Researcher: The target is the putative Se/S carrier protein-like domain-containing protein from Bacillota.

Target sequence: MTTCAVFRSRSQALSFASRLSASGVRVSVVPAPKEAGIGCGLCVKFSSRDYSKARTILSMYGYDSFRGFFG

Starting binder: SLRARFGRGVPSIIPEMRELYERMPPELRAKVREKLARRGPPGASDDERFDRVLEEYGEDIRIAFKIVARQHPDASEEEMRRRMAEQILTLLN

This is the structural model for those sequences.
């Protein structure tokens, strides 16, 4: 099962992906799915088992373009 | 190699990214070229448009490379070019 963290900002998506990857989580950066309803944006995909690490990183850094988790 | 070249800072990767553009799989290069056509002044060459994108997106491309390289330590140079071309397309979306 995968979770998709959706961002409107390219730089923020990559920063989040980099930090999550550095913590040992395997990630993919892909276009945001159209079902997310944001038009143009990026999605950082990771295993749902790593959701708490993803939440921790989001709480530690200011990602004002984060739009939510999808999937 | 891409790994050695992408380990440097953003200004140092611009020539290597031009080489990546020229040596990426042709089908991916065509897609990148389509994205580039929407950028830059009228009459600019593909090289000029790509250089402009690298100046604007260079740090993001370098971050993407670090992620891909970490996750695929045994990928060939050819596979790394394909993966980086796909990441560039994602970033130009």
């Amino acid at each position: 099962m995968t979770t998709c963290a959706v961002f409107r900002s390219r730089s923020q998506a990559l920063s989040f992906a980099s930090r999550l990857s550095a913590s040992g989580v395997r990630v993919s950066v892909v276009p945001a799915p159209k079902e997310a309803g944001i038009g143009c944006g990026l999605c950082v995909k990771f295993s749902s088992r790593d959701y708490s690490k993803a939440r921790t990183i989001l709480s530690m850094y200011g990602y004002d373009s984060f739009r939510g988790f999808f999937g | 190699s891409l790994r050695a070249r992408f380990g440097r800072g953003v200004p140092s990767i611009i020539p290597e990214m031009r080489e990546l553009y020229e040596r990426m799989p042709p089908e991916l290069r065509a897609k990148v070229r389509e994205k580039l056509a929407r950028r830059g002044p009228p009459g600019a060459s593909d090289d000029e448009r790509f250089d402009r994108v690298l100046e604007e997106y260079g740090e993001d491309i370098r971050i993407a490379f670090k992620i891909v390289a970490r996750q695929h330590p045994d990928a060939s140079e050819e596979e790394m070019r394909r993966r980086m071309a796909e990441q560039i397309l994602t970033l130009l979306n």

Modeller: Every structure and binding outcome here is a computed prediction, and none is measured.

Researcher: Is the binder substitution Leu91→Phe likely to strengthen binding?

Modeller: No, it is predicted to weaken it greatly. Leu91, in the binder's fifth helix, rests against the target's Arg10 and Leu14. Phenylalanine touches both too, but binder Ile67 loses contact with target Ser21. The larger, rigid ring may fit less well and shift the binder. Leucine stays.

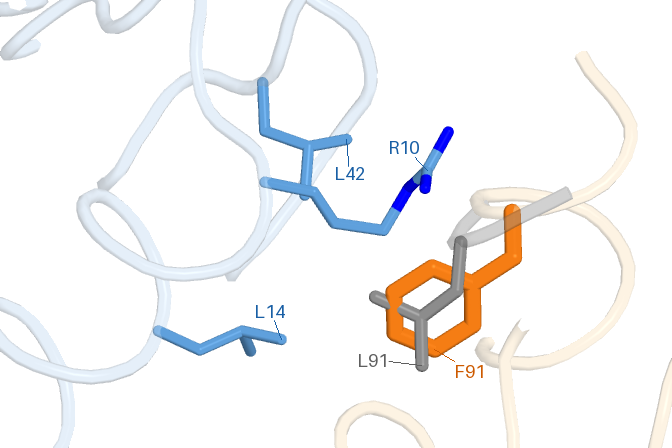
Leu91→Phe beside target Arg10, Leu14 and Leu42, with the old side chain gray, the new one orange and target residues blue. These views use one predicted model apiece and draw its polar contacts as dashes; the description keeps to bonds found in a majority of the models.

Researcher: Tighter or looser binding after Ala64→Phe?

Modeller: Much looser, by prediction. Ala64, in the fourth helix, only grazes target Leu14, whereas phenylalanine presses against Leu14 and Val29. However, binder Tyr57 and Asp60 lose their hydrogen bonds to target Arg10 and Ser11, respectively, and binder Leu91 leaves Leu14. The ring seems to act as a wedge, so alanine is kept.

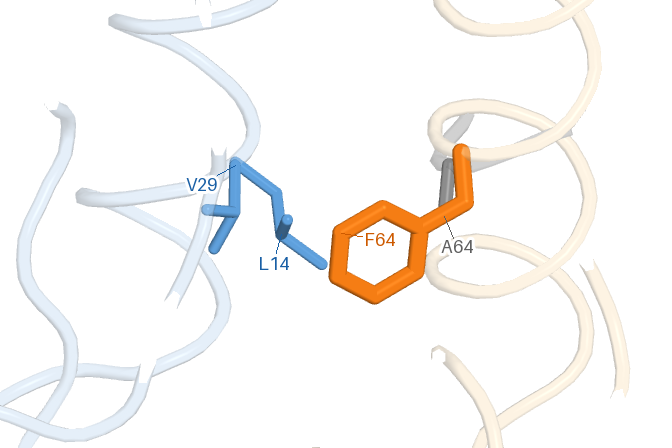
Ala64→Phe with target Leu14 and Val29.

Researcher: Can Gln71→Met be regarded as beneficial for engaging the target?

Modeller: No, it is modelled as highly detrimental. Gln71, in the fourth helix, lies against target Arg26 and Val27 and makes hydrogen bonds involving backbone atoms with both. The methionine design has no reliably predicted placement. Methionine is similar in length but lacks the amide, which suggests that hydrogen bonding anchors this spot.

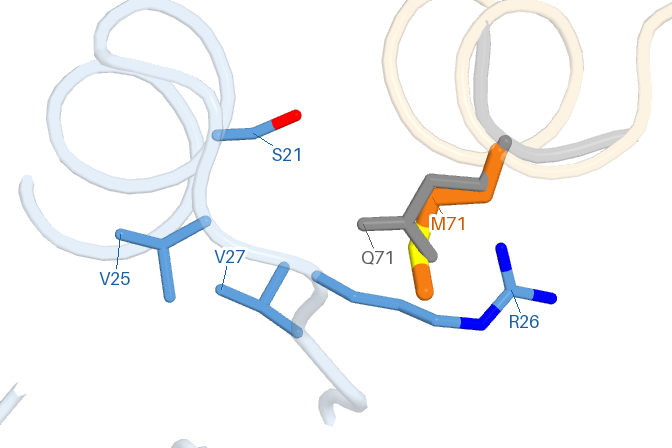
Gln71→Met laid onto the earlier design's pose, near target Ser21, Val25, Arg26 and Val27.

Researcher: Does the Leu91→Tyr design outperform the working design in binding?

Modeller: No, it is predicted to underperform badly. Leucine's packing against target Arg10 and Leu14 gives way to an arrangement too uncertain to describe. As with phenylalanine, a ring is probably a poor shape here, and the hydroxyl may be costly to bury.

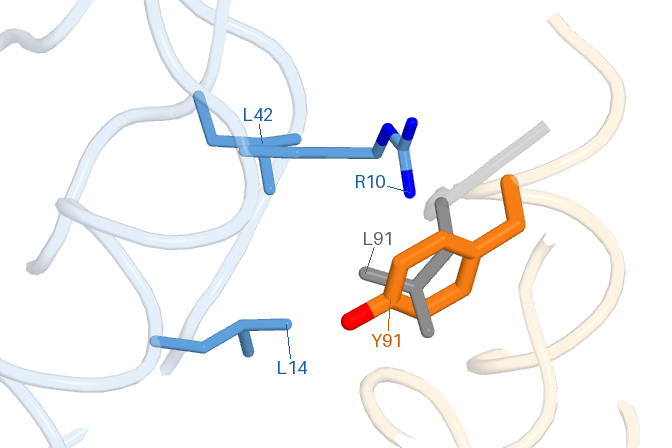
Leu91→Tyr with target Arg10, Leu14 and Leu42.

Researcher: Would Thr90→Val leave binding unaffected?

Modeller: No, predicted binding rises, and Val90 enters the working design. Both side chains reach from the fifth helix to target Val29, Val30 and Pro31. Valine keeps threonine's branched shape but replaces its hydroxyl with a methyl group, which plausibly suits this nonpolar stretch of strand better.

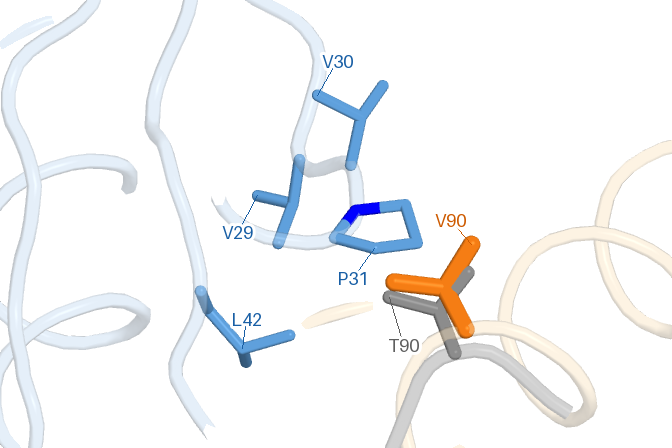
Thr90→Val with target Val29, Val30, Pro31 and Leu42.

Researcher: Is Asn93→Gln likely to strengthen binding?

Modeller: Yes, binding is predicted to improve. Asn93, at the binder's C-terminus, only brushes target Pro31 and Cys40. Glutamine settles against Cys40 and hydrogen-bonds to the backbone of Cys40 and Gly41. Its extra methylene apparently brings the amide within reach of that target loop. The working design now carries Val90 and Gln93.

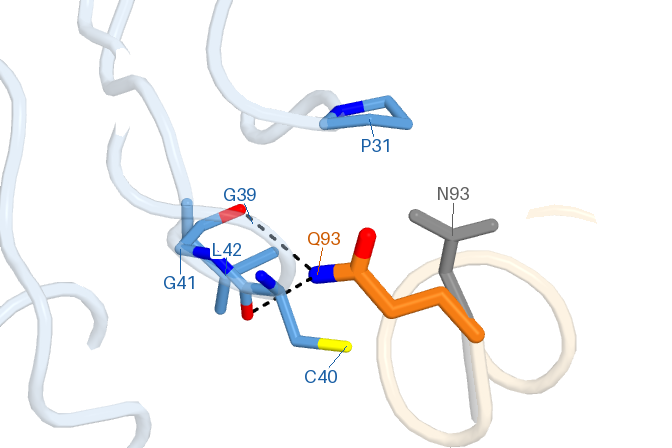
Asn93→Gln near target Pro31, Cys40 and Gly41.

Researcher: Tighter or looser after Leu89→Phe?

Modeller: Far looser in the prediction, so leucine stays. Neither side chain at this fifth-helix position touches the target consistently, and the contacts do not explain the drop. The ring might disturb the binder's own packing.

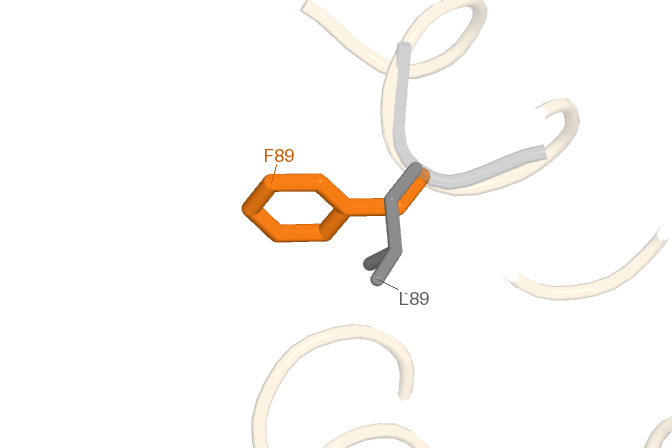
Leu89→Phe, with no target residue close enough to draw.

Researcher: Can Asp60→Trp be considered beneficial?

Modeller: No, it is very harmful to computed binding. Asp60, in the fourth helix, forms a salt bridge with target Arg10, hydrogen-bonds to Ser11, and sits against Arg10 and Leu14. Tryptophan touches all three but makes neither polar interaction. Binder Leu91 also trades its packing against Arg10 for a backbone hydrogen bond. Bulk seems a poor replacement for a negative charge beside the arginine.

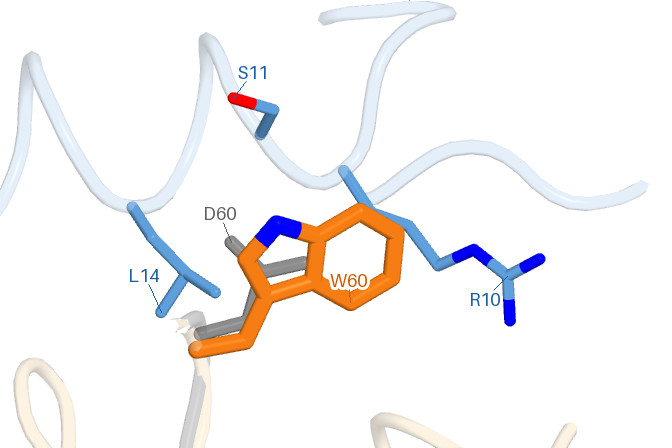
Asp60→Trp with target Arg10, Ser11 and Leu14.

Researcher: Is it fair to say that Glu55→Arg outperforms the working design?

Modeller: No, predicted performance is on par. Neither residue at this fourth-helix position makes lasting contact with the target, which probably explains why reversing the charge matters so little. Glutamate is retained.

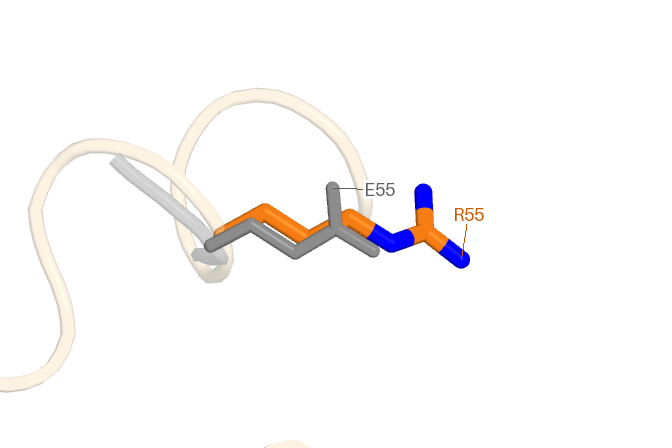
Glu55→Arg, with no target residue near enough to show.

Researcher: Would Ile63→Leu leave binding unaffected?

Modeller: Yes, modelled binding is essentially unchanged. Ile63, in the fourth helix, leans on target Leu14, and leucine reaches Ser18 as well. Binder Ile67 gains contact with Leu14, and binder Gln71 gains a hydrogen bond to target Ser21. These additions bring no clear advantage, so isoleucine stays.

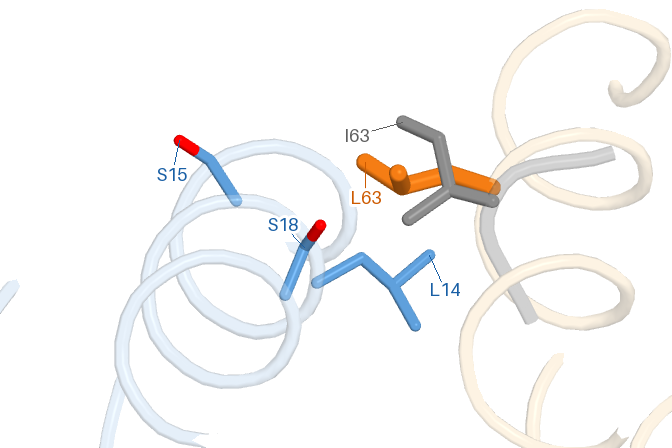
Ile63→Leu with target Leu14, Ser15 and Ser18.

Researcher: Is Ile63→Gly likely to strengthen binding?

Modeller: No, it is predicted to be neutral and is not adopted. Removing the side chain ends its contact with target Leu14, and binder Leu91 also comes away from target Arg10 and Leu14. Binder Gln71 again gains a hydrogen bond to target Ser21, which might compensate. The isoleucine side chain appears dispensable despite lying at the interface.

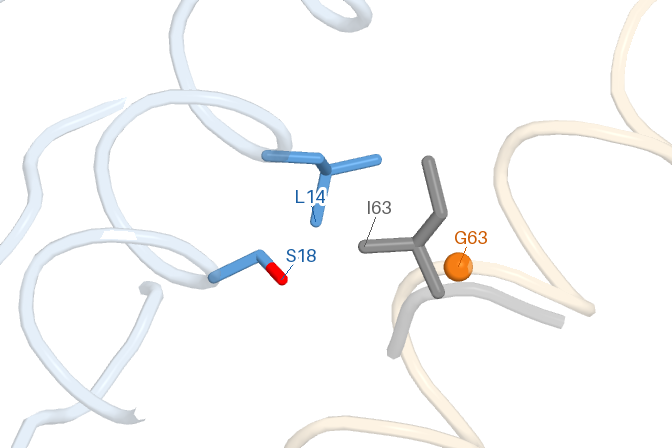
Ile63→Gly with target Leu14 and Ser18.

Researcher: Tighter or looser after Gly58→Pro?

Modeller: Looser, according to the prediction. Neither residue has a stable target contact, though binder Asp60 gains packing against target Ser11, and binder Gln93 against target Pro31. Those gains do not explain the decline. Proline lacks the backbone hydrogen that helical bonding needs, so it may distort the fourth helix, where it sits. Glycine remains.

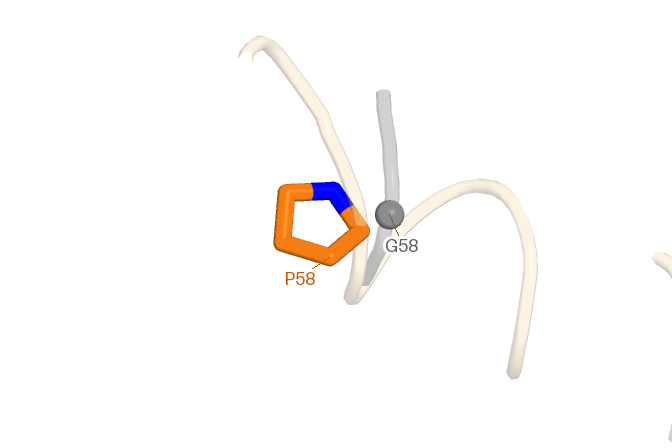
Gly58→Pro, with no target residue within drawing range.

Researcher: Can Ile63→Glu be regarded as beneficial?

Modeller: No, it is inconsequential for predicted binding. Glutamate still touches target Leu14 and adds a hydrogen bond to Ser18. Binder Ile67 and Gln71 gain the same contacts as with Ile63→Leu, while binder Asp60 loses packing against target Arg10, and binder Leu91 against Leu14. Position 63 seems to tolerate very different chemistry, and the working design is unchanged.

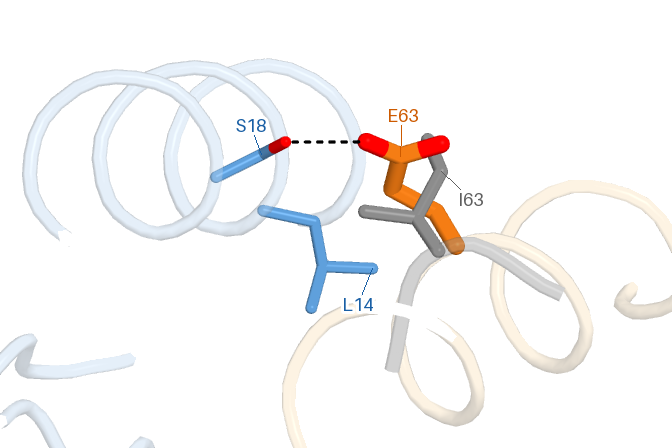
Ile63→Glu with target Leu14 and Ser18.

Researcher: Does Leu91→Lys outperform the working design?

Modeller: No, its expected binding is far weaker. Leucine nestles against target Arg10 and Leu14, whereas the lysine design cannot be placed with confidence. A positive charge is probably unwelcome beside an arginine and a nonpolar leucine.

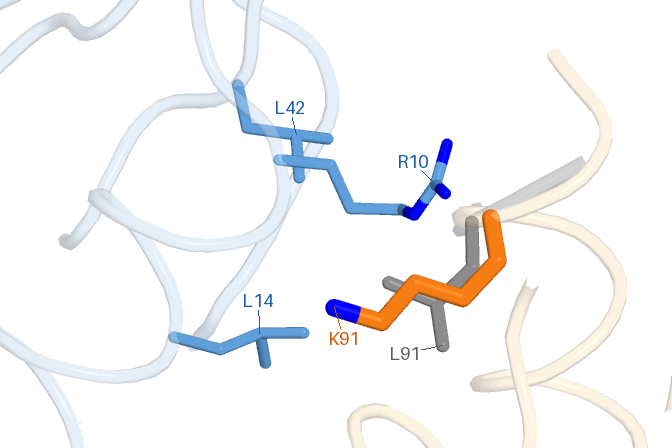
Leu91→Lys laid onto the earlier design's pose, near target Arg10, Leu14 and Leu42.

Researcher: Would Gln93→Phe leave binding unaffected?

Modeller: No, predicted binding drops sharply. Phenylalanine cannot make glutamine's side-chain hydrogen bonds to the backbone of target Cys40 and Gly41, and it finds no persistent contact in their place. As with the asparagine comparison, this suggests that the loop needs a polar group with enough reach. Gln93 is kept.

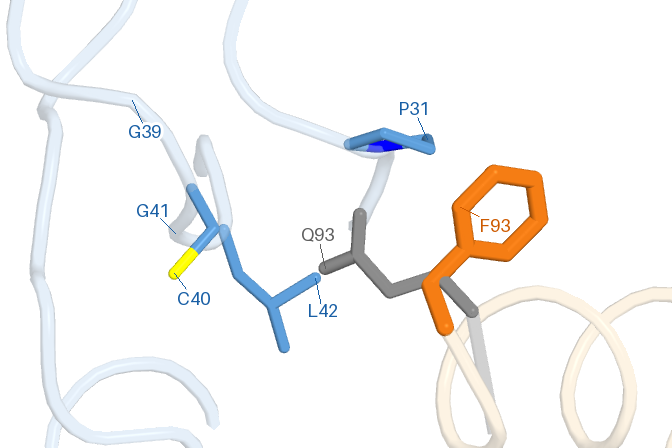
Gln93→Phe near target Pro31, Cys40 and Gly41.

Researcher: Is Leu91→His likely to strengthen binding?

Modeller: No, it is predicted to weaken it severely. Histidine keeps leucine's contact with target Leu14 but not with Arg10, and binder Asp60 loses both its packing and its salt bridge with that arginine. Together with phenylalanine, tyrosine and lysine, this points to a site suited to leucine's size and aliphatic character.

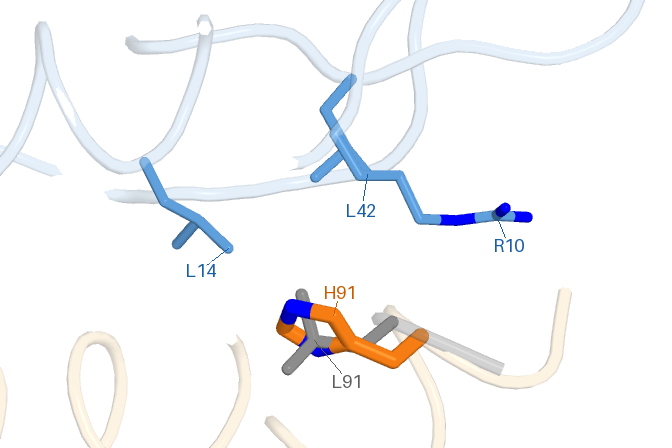
Leu91→His with target Arg10, Leu14 and Leu42.

Researcher: Which design comes out best overall?

Modeller: The one carrying Thr90→Val + Asn93→Gln. It is predicted to bind far better than the starting design, and its interface is modelled with confidence.

Final sequence: SLRARFGRGVPSIIPEMRELYERMPPELRAKVREKLARRGPPGASDDERFDRVLEEYGEDIRIAFKIVARQHPDASEEEMRRRMAEQILVLLQ

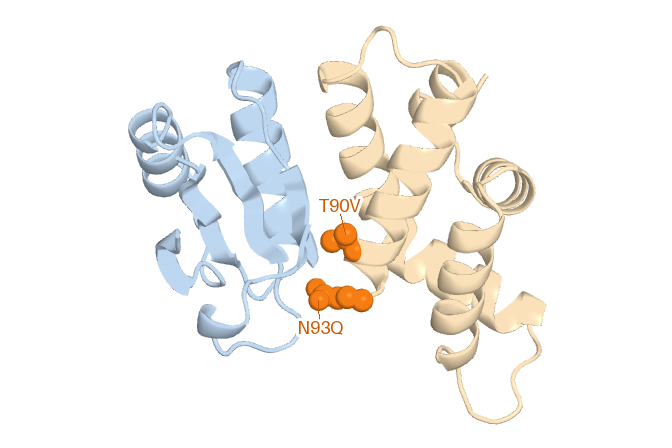
The whole final complex, with the target pale blue, the binder pale orange and the side chains that differ from the start as orange spheres.

Researcher: What does this target want from a binder?

Modeller: The predictions favor modestly sized nonpolar side chains combined with well-placed polar ones. On the binder, that means a negative Asp60 facing target Arg10 and Ser11, an aliphatic Leu91 against target Arg10 and Leu14, and a nonpolar Val90 over target Val30 and Pro31. They also favor glutamine's amide at binder positions 71 and 93, where it reaches the target backbone at Val27 and at Cys40 and Gly41, respectively.

Binder Tyr57, Ile67, Arg70 and Gln87 also line the interface, though no substitution tests them. Position 63 accepts leucine, glycine or glutamate, and position 55 accepts arginine, all without clear gain. The predictions argue against rings or lysine at 91, bulky aromatics at 60, 64, 89 and 93, methionine at 71, and proline at 58.